# Substitutions in a minibinder against a DksA C4-type domain-containing protein

The target was a DksA C4-type domain-containing protein from Armatimonadota.

Target sequence: MPQHISDDQMAALKQQLLDEKARLESERDAYRGDDRSDTEEGETGDIADYDPNDPADEASNLYDRDRNRATVENANRILAKIGRALQKMDEGTYGLSDVDGAPIPLERLQALPYALATVAQEEQGY

Starting minibinder: SSYFERLDRALQRTLERAIERLRETRDYARILELTEELMRRAPPISSTVYRAAENLARVVRAKLAAQ

Computed backbone of the complex, before any changes:
Amino acid sequence: MPQHISDDQMAALKQQLLDEKARLESERDAYRGDDRSDTEEGETGDIADYDPNDPADEASNLYDRDRNRATVENANRILAKIGRALQKMDEGTYGLSDVDGAPIPLERLQALPYALATVAQEEQGY
Amino acid sequence: SSYFERLDRALQRTLERAIERLRETRDYARILELTEELMRRAPPISSTVYRAAENLARVVRAKLAAQ
């Protein structure tokens, strides 16, 4: 267990990870649930004012589909980090950078409990 | 990358800078203003930025209470 994180702080961080995991799974599944049909992804139904020949309505549909895809992709990216962070808690390495083992500052972990590297390392594309 | 991926990345960079500012300065009022702006600007798809800004504000308020 890294020494810059107390047992009470570690328990709180684990709870934050589990809460965020559940929230992101729910958010992602709302969009995947909308995709149950084979071909109906992102296609809006019959809205009273919708006109597919109107460029504003068509632009709105493309915007919605891009937004939904980005939401699912972002959720999956963060869920992968949460999974790694929880694995590190089991291994006793949580709070240490995956890049070089340096301590990740506690304030960073409290804001971003799934952080796997320092800010400088994240800026380098880790 | 898509428009929303680029927007989310930009918001995350702003959040990361705010976290570093917390470590480097005691300008807690300014950091709280940044977190409130991030929460207003984060589109619904950037819920992780919203939650991280919320968490950062909580950390800053705790530090203010300890002054």

All structures and changes in binding here were computed, not measured.

## A to V at position 52

This mutant was a worse predicted binder than the starting design, the first incumbent. A52, in binder helix 3, rested against target L112. Valine kept that contact, but binder I19 lost its own with L112, among other shifts. The branched side chain may have crowded a snug spot, and alanine stayed.

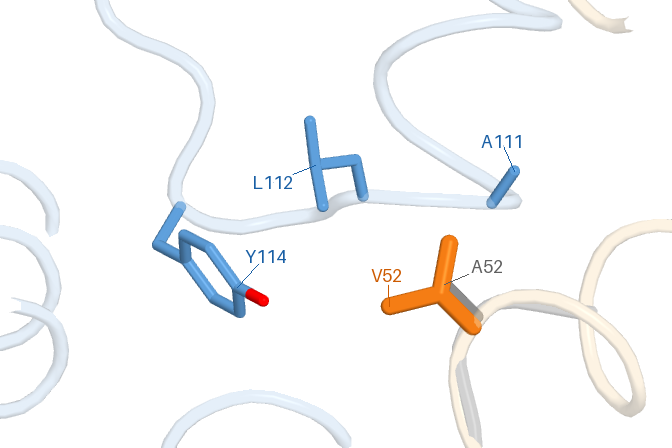
A to V at position 52, with the old side chain gray, the new one orange, and target A111, L112 and Y114 blue. Only one of the repeated predictions is pictured each time, with dashes for its possible hydrogen bonds; a bond that most other predictions lack is treated as absent in the text.

## V to A at position 59

The predicted outcome for target engagement was a large loss. V59, in binder helix 3, lay against target Q110, and with alanine the binder could not be placed reliably. Trimming the side chain probably removed useful nonpolar surface, so valine stayed.

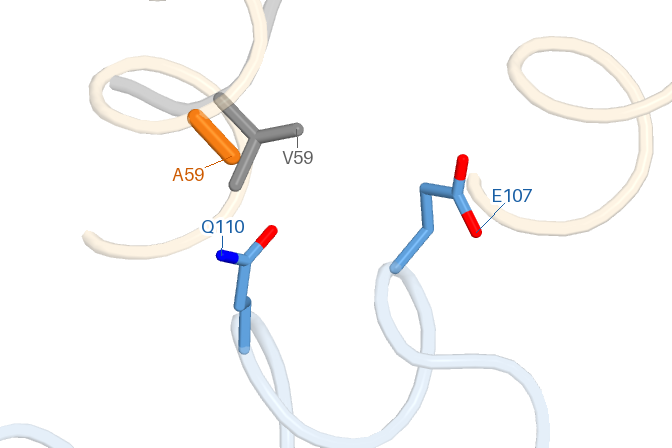
V to A at position 59, with target E107 and Q110.

## I to L at position 45

Modelled engagement persisted essentially unchanged. I45, in a binder loop, touched target R67 and T71. Leucine made no consistent contact, and binder S47 lost its hydrogen bond to target R23, suggesting that these interactions contributed little. The incumbent was kept.

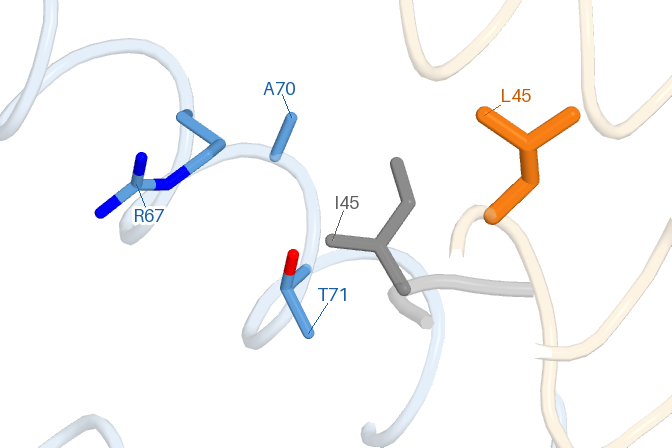
I to L at position 45, with target R67, A70 and T71.

## L to Y at position 56

If I had to sum up this prediction, it'd be "much worse." L56, in binder helix 3, only grazed target A111, whereas tyrosine pressed against it. New contacts appeared with target R67 and R77, but binder I19 lost target L112 and binder I45 lost target T71. The ring may have nudged the binder out of position. Leucine stayed.

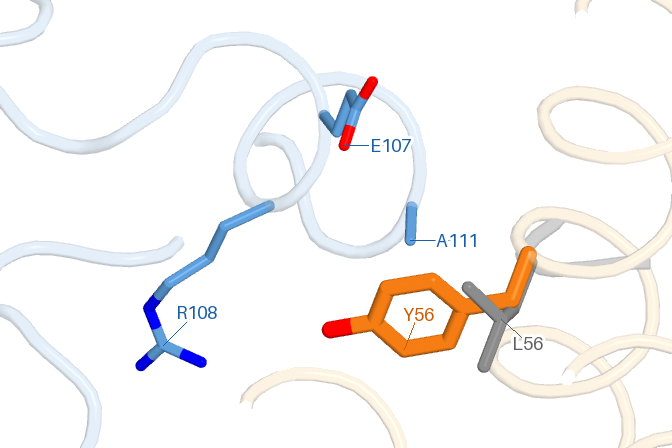
L to Y at position 56, with target E107, R108 and A111.

## T to D at position 48

Taken on its own, this substitution appeared to strongly disfavor predicted binding. T48, in binder helix 3, nestled against target L24 and I78 and hydrogen-bonded to target N74. The mutant gave no dependable complex and was dropped. Threonine offers both a methyl and a hydroxyl, while aspartate would presumably have put a charge against nonpolar side chains.

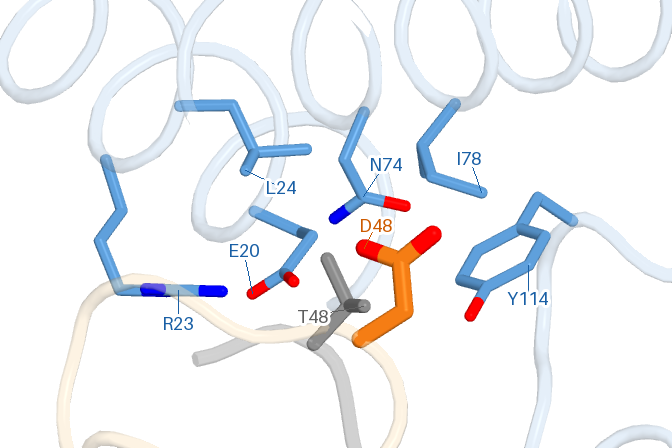
T to D at position 48, overlaid on the earlier design's pose, with target E20, R23, L24, N74, I78 and Y114.

## F to L at position 4

Compared with the incumbent, this mutant showed a loss of predicted affinity. F4, in binder helix 1, spanned target Y63, D66 and R67, while leucine reached only R67. An aromatic ring probably covered this stretch of target helix better, so the starting design remained the incumbent.

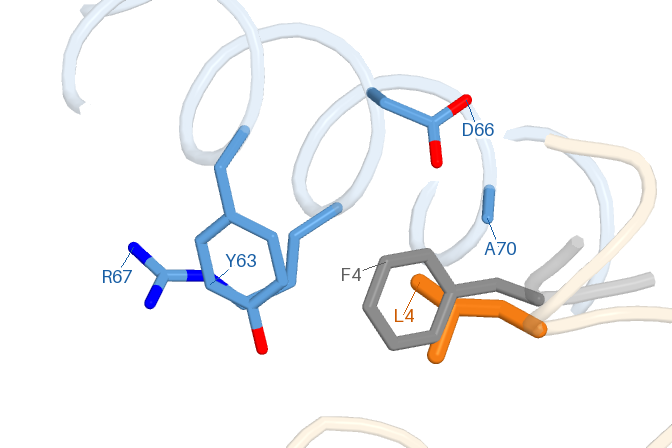
F to L at position 4, with target Y63, D66, R67 and A70.

## F to W at position 4 and Q to M at position 12

This double mutant was a better predicted binder than the incumbent. In binder helix 1, W4 retained phenylalanine's contacts with target Y63 and R67, though not D66. Binder Q12 had merely brushed target N74 and R77, whereas methionine reached the target's hydrophobic L112. Binder S47 lost its hydrogen bond to target R23. Either the broader ring or the new nonpolar contact could have helped, and both substitutions were carried forward.

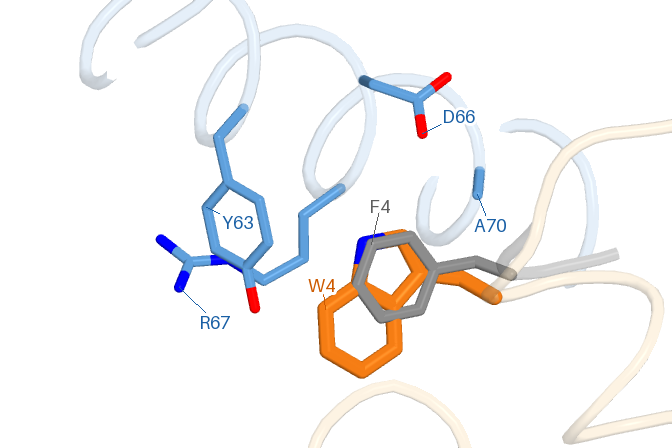
F to W at position 4, with target Y63, D66, R67 and A70.

## M to Q at position 12 and R to E at position 61

The computed outcome was no real change. Restoring glutamine exchanged the contact with target L112 for a faint one with target R77. Position 61, in binder helix 3, had no regular partner with either charge. This hinted that W4 drove the previous gain, although the substitution at 61 prevented a clean comparison. The incumbent kept M12 and R61.

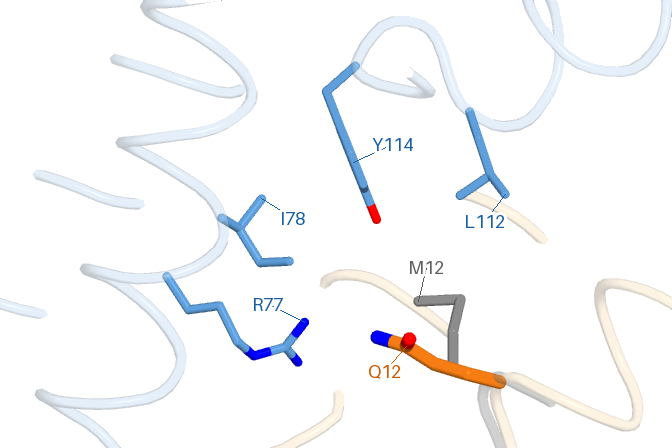
M to Q at position 12, with target R77, I78, L112 and Y114.

## S to M at position 2

Predicted engagement held about level. S2, in the binder's N-terminal loop, skimmed target D66, R69 and A70, and methionine found no lasting contact. The extra nonpolar surface apparently went unused, and serine stayed.

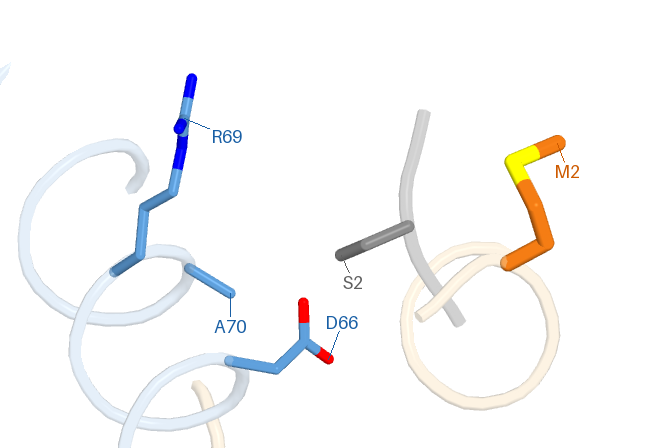
S to M at position 2, with target D66, R69 and A70.

## D to M at position 8

In a word, the prediction was "better." D8, in binder helix 1, had hardly reached target N74 and R77. Methionine settled against target A70 and N74, and binder S2 gained a hydrogen bond to target D66. A flexible, uncharged side chain probably fitted this helical surface better than a short carboxylate. M8 joined the incumbent.

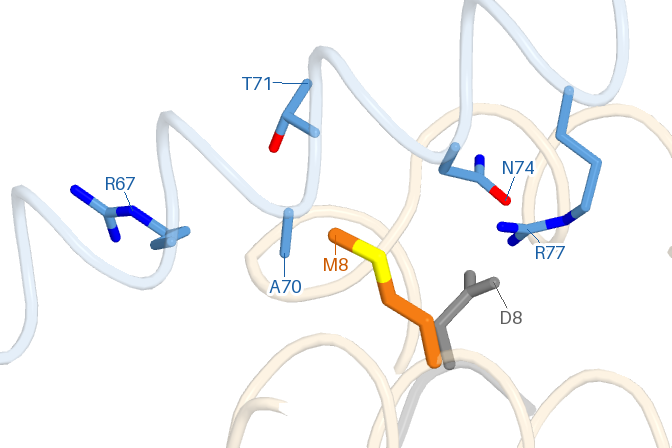
D to M at position 8, with target R67, A70, T71, N74 and R77.

## S to Y at position 46

By itself, this substitution appeared to weaken modelled binding sharply. S46, in the binder loop before helix 3, lightly touched target N74, and tyrosine only grazed target A70 and T71. Binder I45 gained contact with target R67, but binder M8 lost target A70. The ring may have disturbed its neighbors without finding a pocket. Serine was retained.

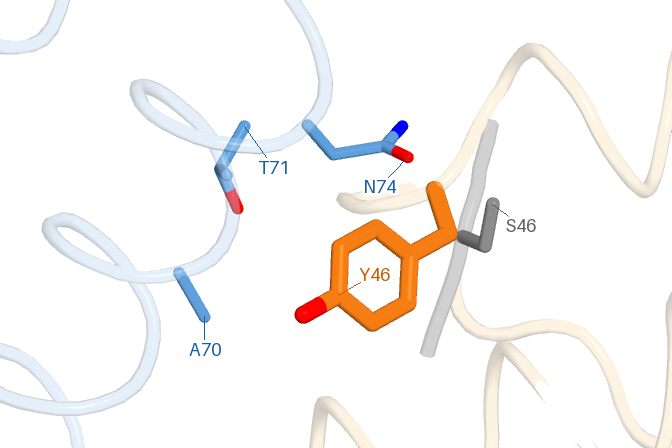
S to Y at position 46, with target A70, T71 and N74.

## N to L at position 55

Relative to the incumbent, this mutant showed a large loss of predicted affinity. N55, in binder helix 3, sat against target A111 and hydrogen-bonded to its backbone. With leucine, no trustworthy binding arrangement emerged. Its side chain is similar in size but cannot make that bond, the likely reason for the loss. Asparagine stayed.

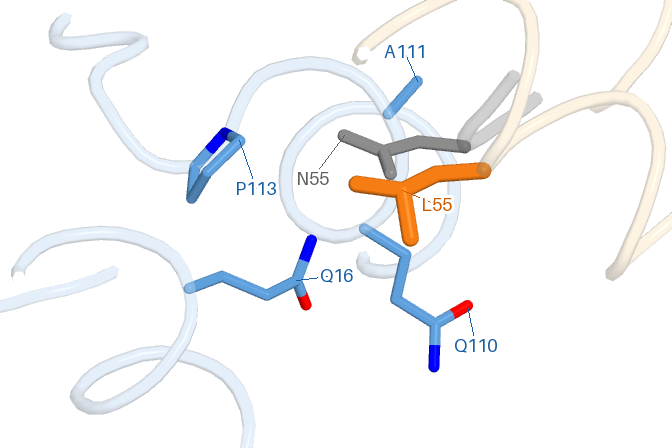
N to L at position 55, overlaid on the earlier design's pose, with target Q16, Q110, A111 and P113.

## E to R at position 5 and R to K at position 17

This mutant was predicted to be about as good a binder as the incumbent. In binder helix 1, R5 replaced a like-charge pairing with target E73 with a salt bridge, while K17 lost arginine's salt bridge to target E123. The binder loop at 45 and 46 gained contacts, but binder M8, T48 and A52 lost some packing. These effects may have cancelled, and neither substitution was kept.

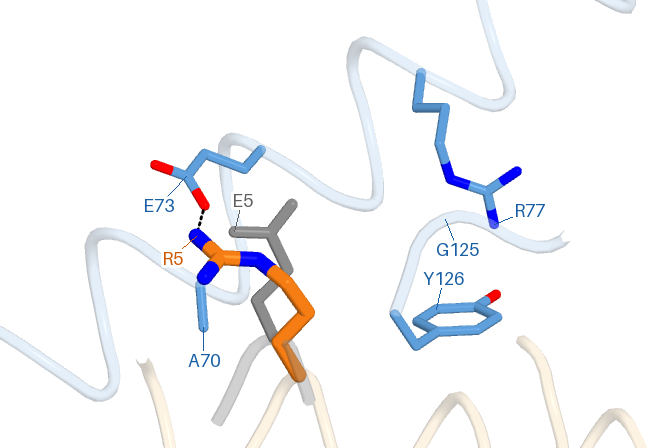
E to R at position 5, with target A70, E73, R77, G125 and Y126.

## S to D at position 47

The predicted outcome for engagement was an improvement. S47, in binder helix 3, had hydrogen-bonded to target E27. Aspartate instead put a negative charge near that glutamate, and binder M8 lost contact with target N74. The contacts did not explain the gain, but D47 was carried forward.

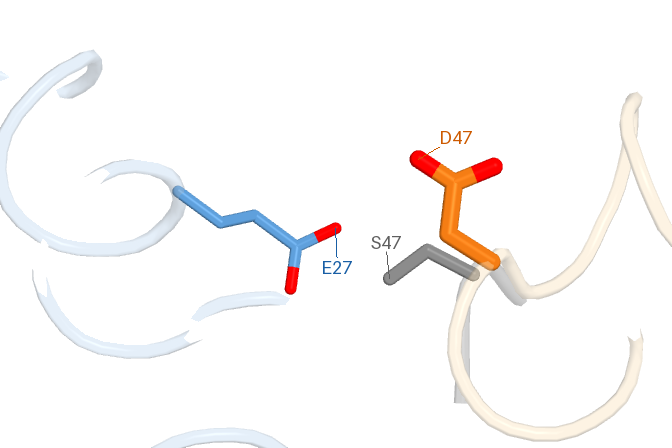
S to D at position 47, with target E27.

## W to Q at position 4

Computed engagement waned steeply. In the incumbent, W4 lay against target D66 and R67, with a backbone hydrogen bond to D66. Glutamine held no stable contact, and further along the helix, binder M8 lost target A70 and binder I19 lost target L112. Together with the leucine mutant, this suggested that an aromatic ring anchored this end of helix 1. Tryptophan stayed.

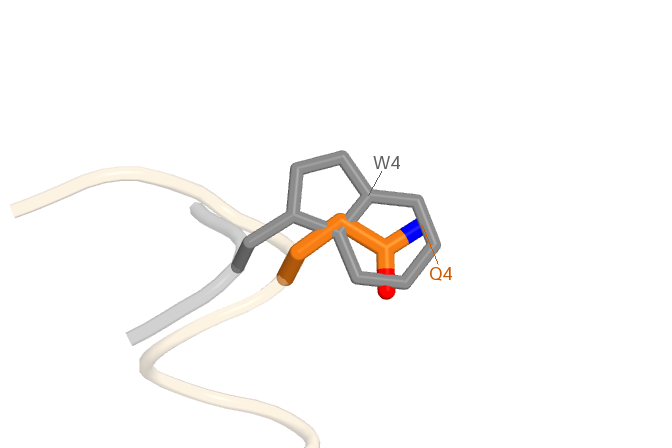
W to Q at position 4, with the old binder overlaid on the new pose and no target residue near enough to draw.

## V to A at position 59, on the updated incumbent

I'd sum up this prediction as "far worse." Binder V59 now contacted target E107 and Q110, and alanine kept only Q110. Binder R23 picked up target E107, but binder I19 lost target L112. A large loss in both backgrounds suggested that valine's bulk mattered here, and it was retained.

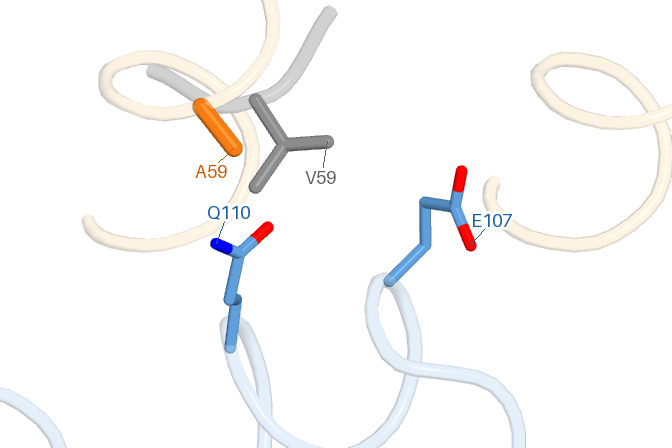
V to A at position 59, with target E107 and Q110.

## The final design and what the target wants

The best design combined F to W at position 4, D to M at position 8, Q to M at position 12 and S to D at position 47. It was predicted to bind far better than the start, with a confidently modelled interface.

Final sequence: SSYWERLMRALMRTLERAIERLRETRDYARILELTEELMRRAPPISDTVYRAAENLARVVRAKLAAQ

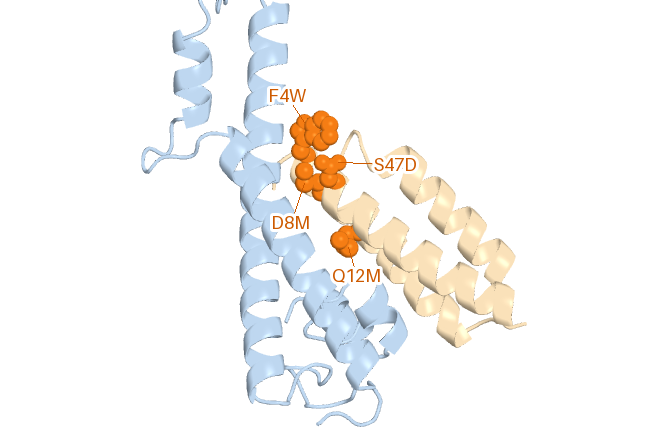
The final complex, with the target pale blue, the binder pale orange, and side chains that differ from the start as orange spheres.

In binder helix 1, the predictions favored an aromatic residue at position 4, against target D66 and R67, and methionine at 8, against target A70. Binder M12, L15 and I19 gathered around target L112, although M12 seemed replaceable. The salt bridges from binder E16 to target R108 and binder K63 to target E107 went untested.

In binder helix 3, they favored threonine at 48 for target N74 and I78, a small alanine at 52 beside target L112, asparagine at 55 for the backbone of target A111, and valine at 59 against target E107 and Q110. Aspartate at 47 was also preferred, for unclear reasons.

The substitutions tried at binder positions 2 and 45 made little difference. What the predictions argued against was adding bulk at 46, 52 or 56, shrinking 4 or 59, putting aspartate at 48, or giving up the hydrogen-bonding side chain at 55.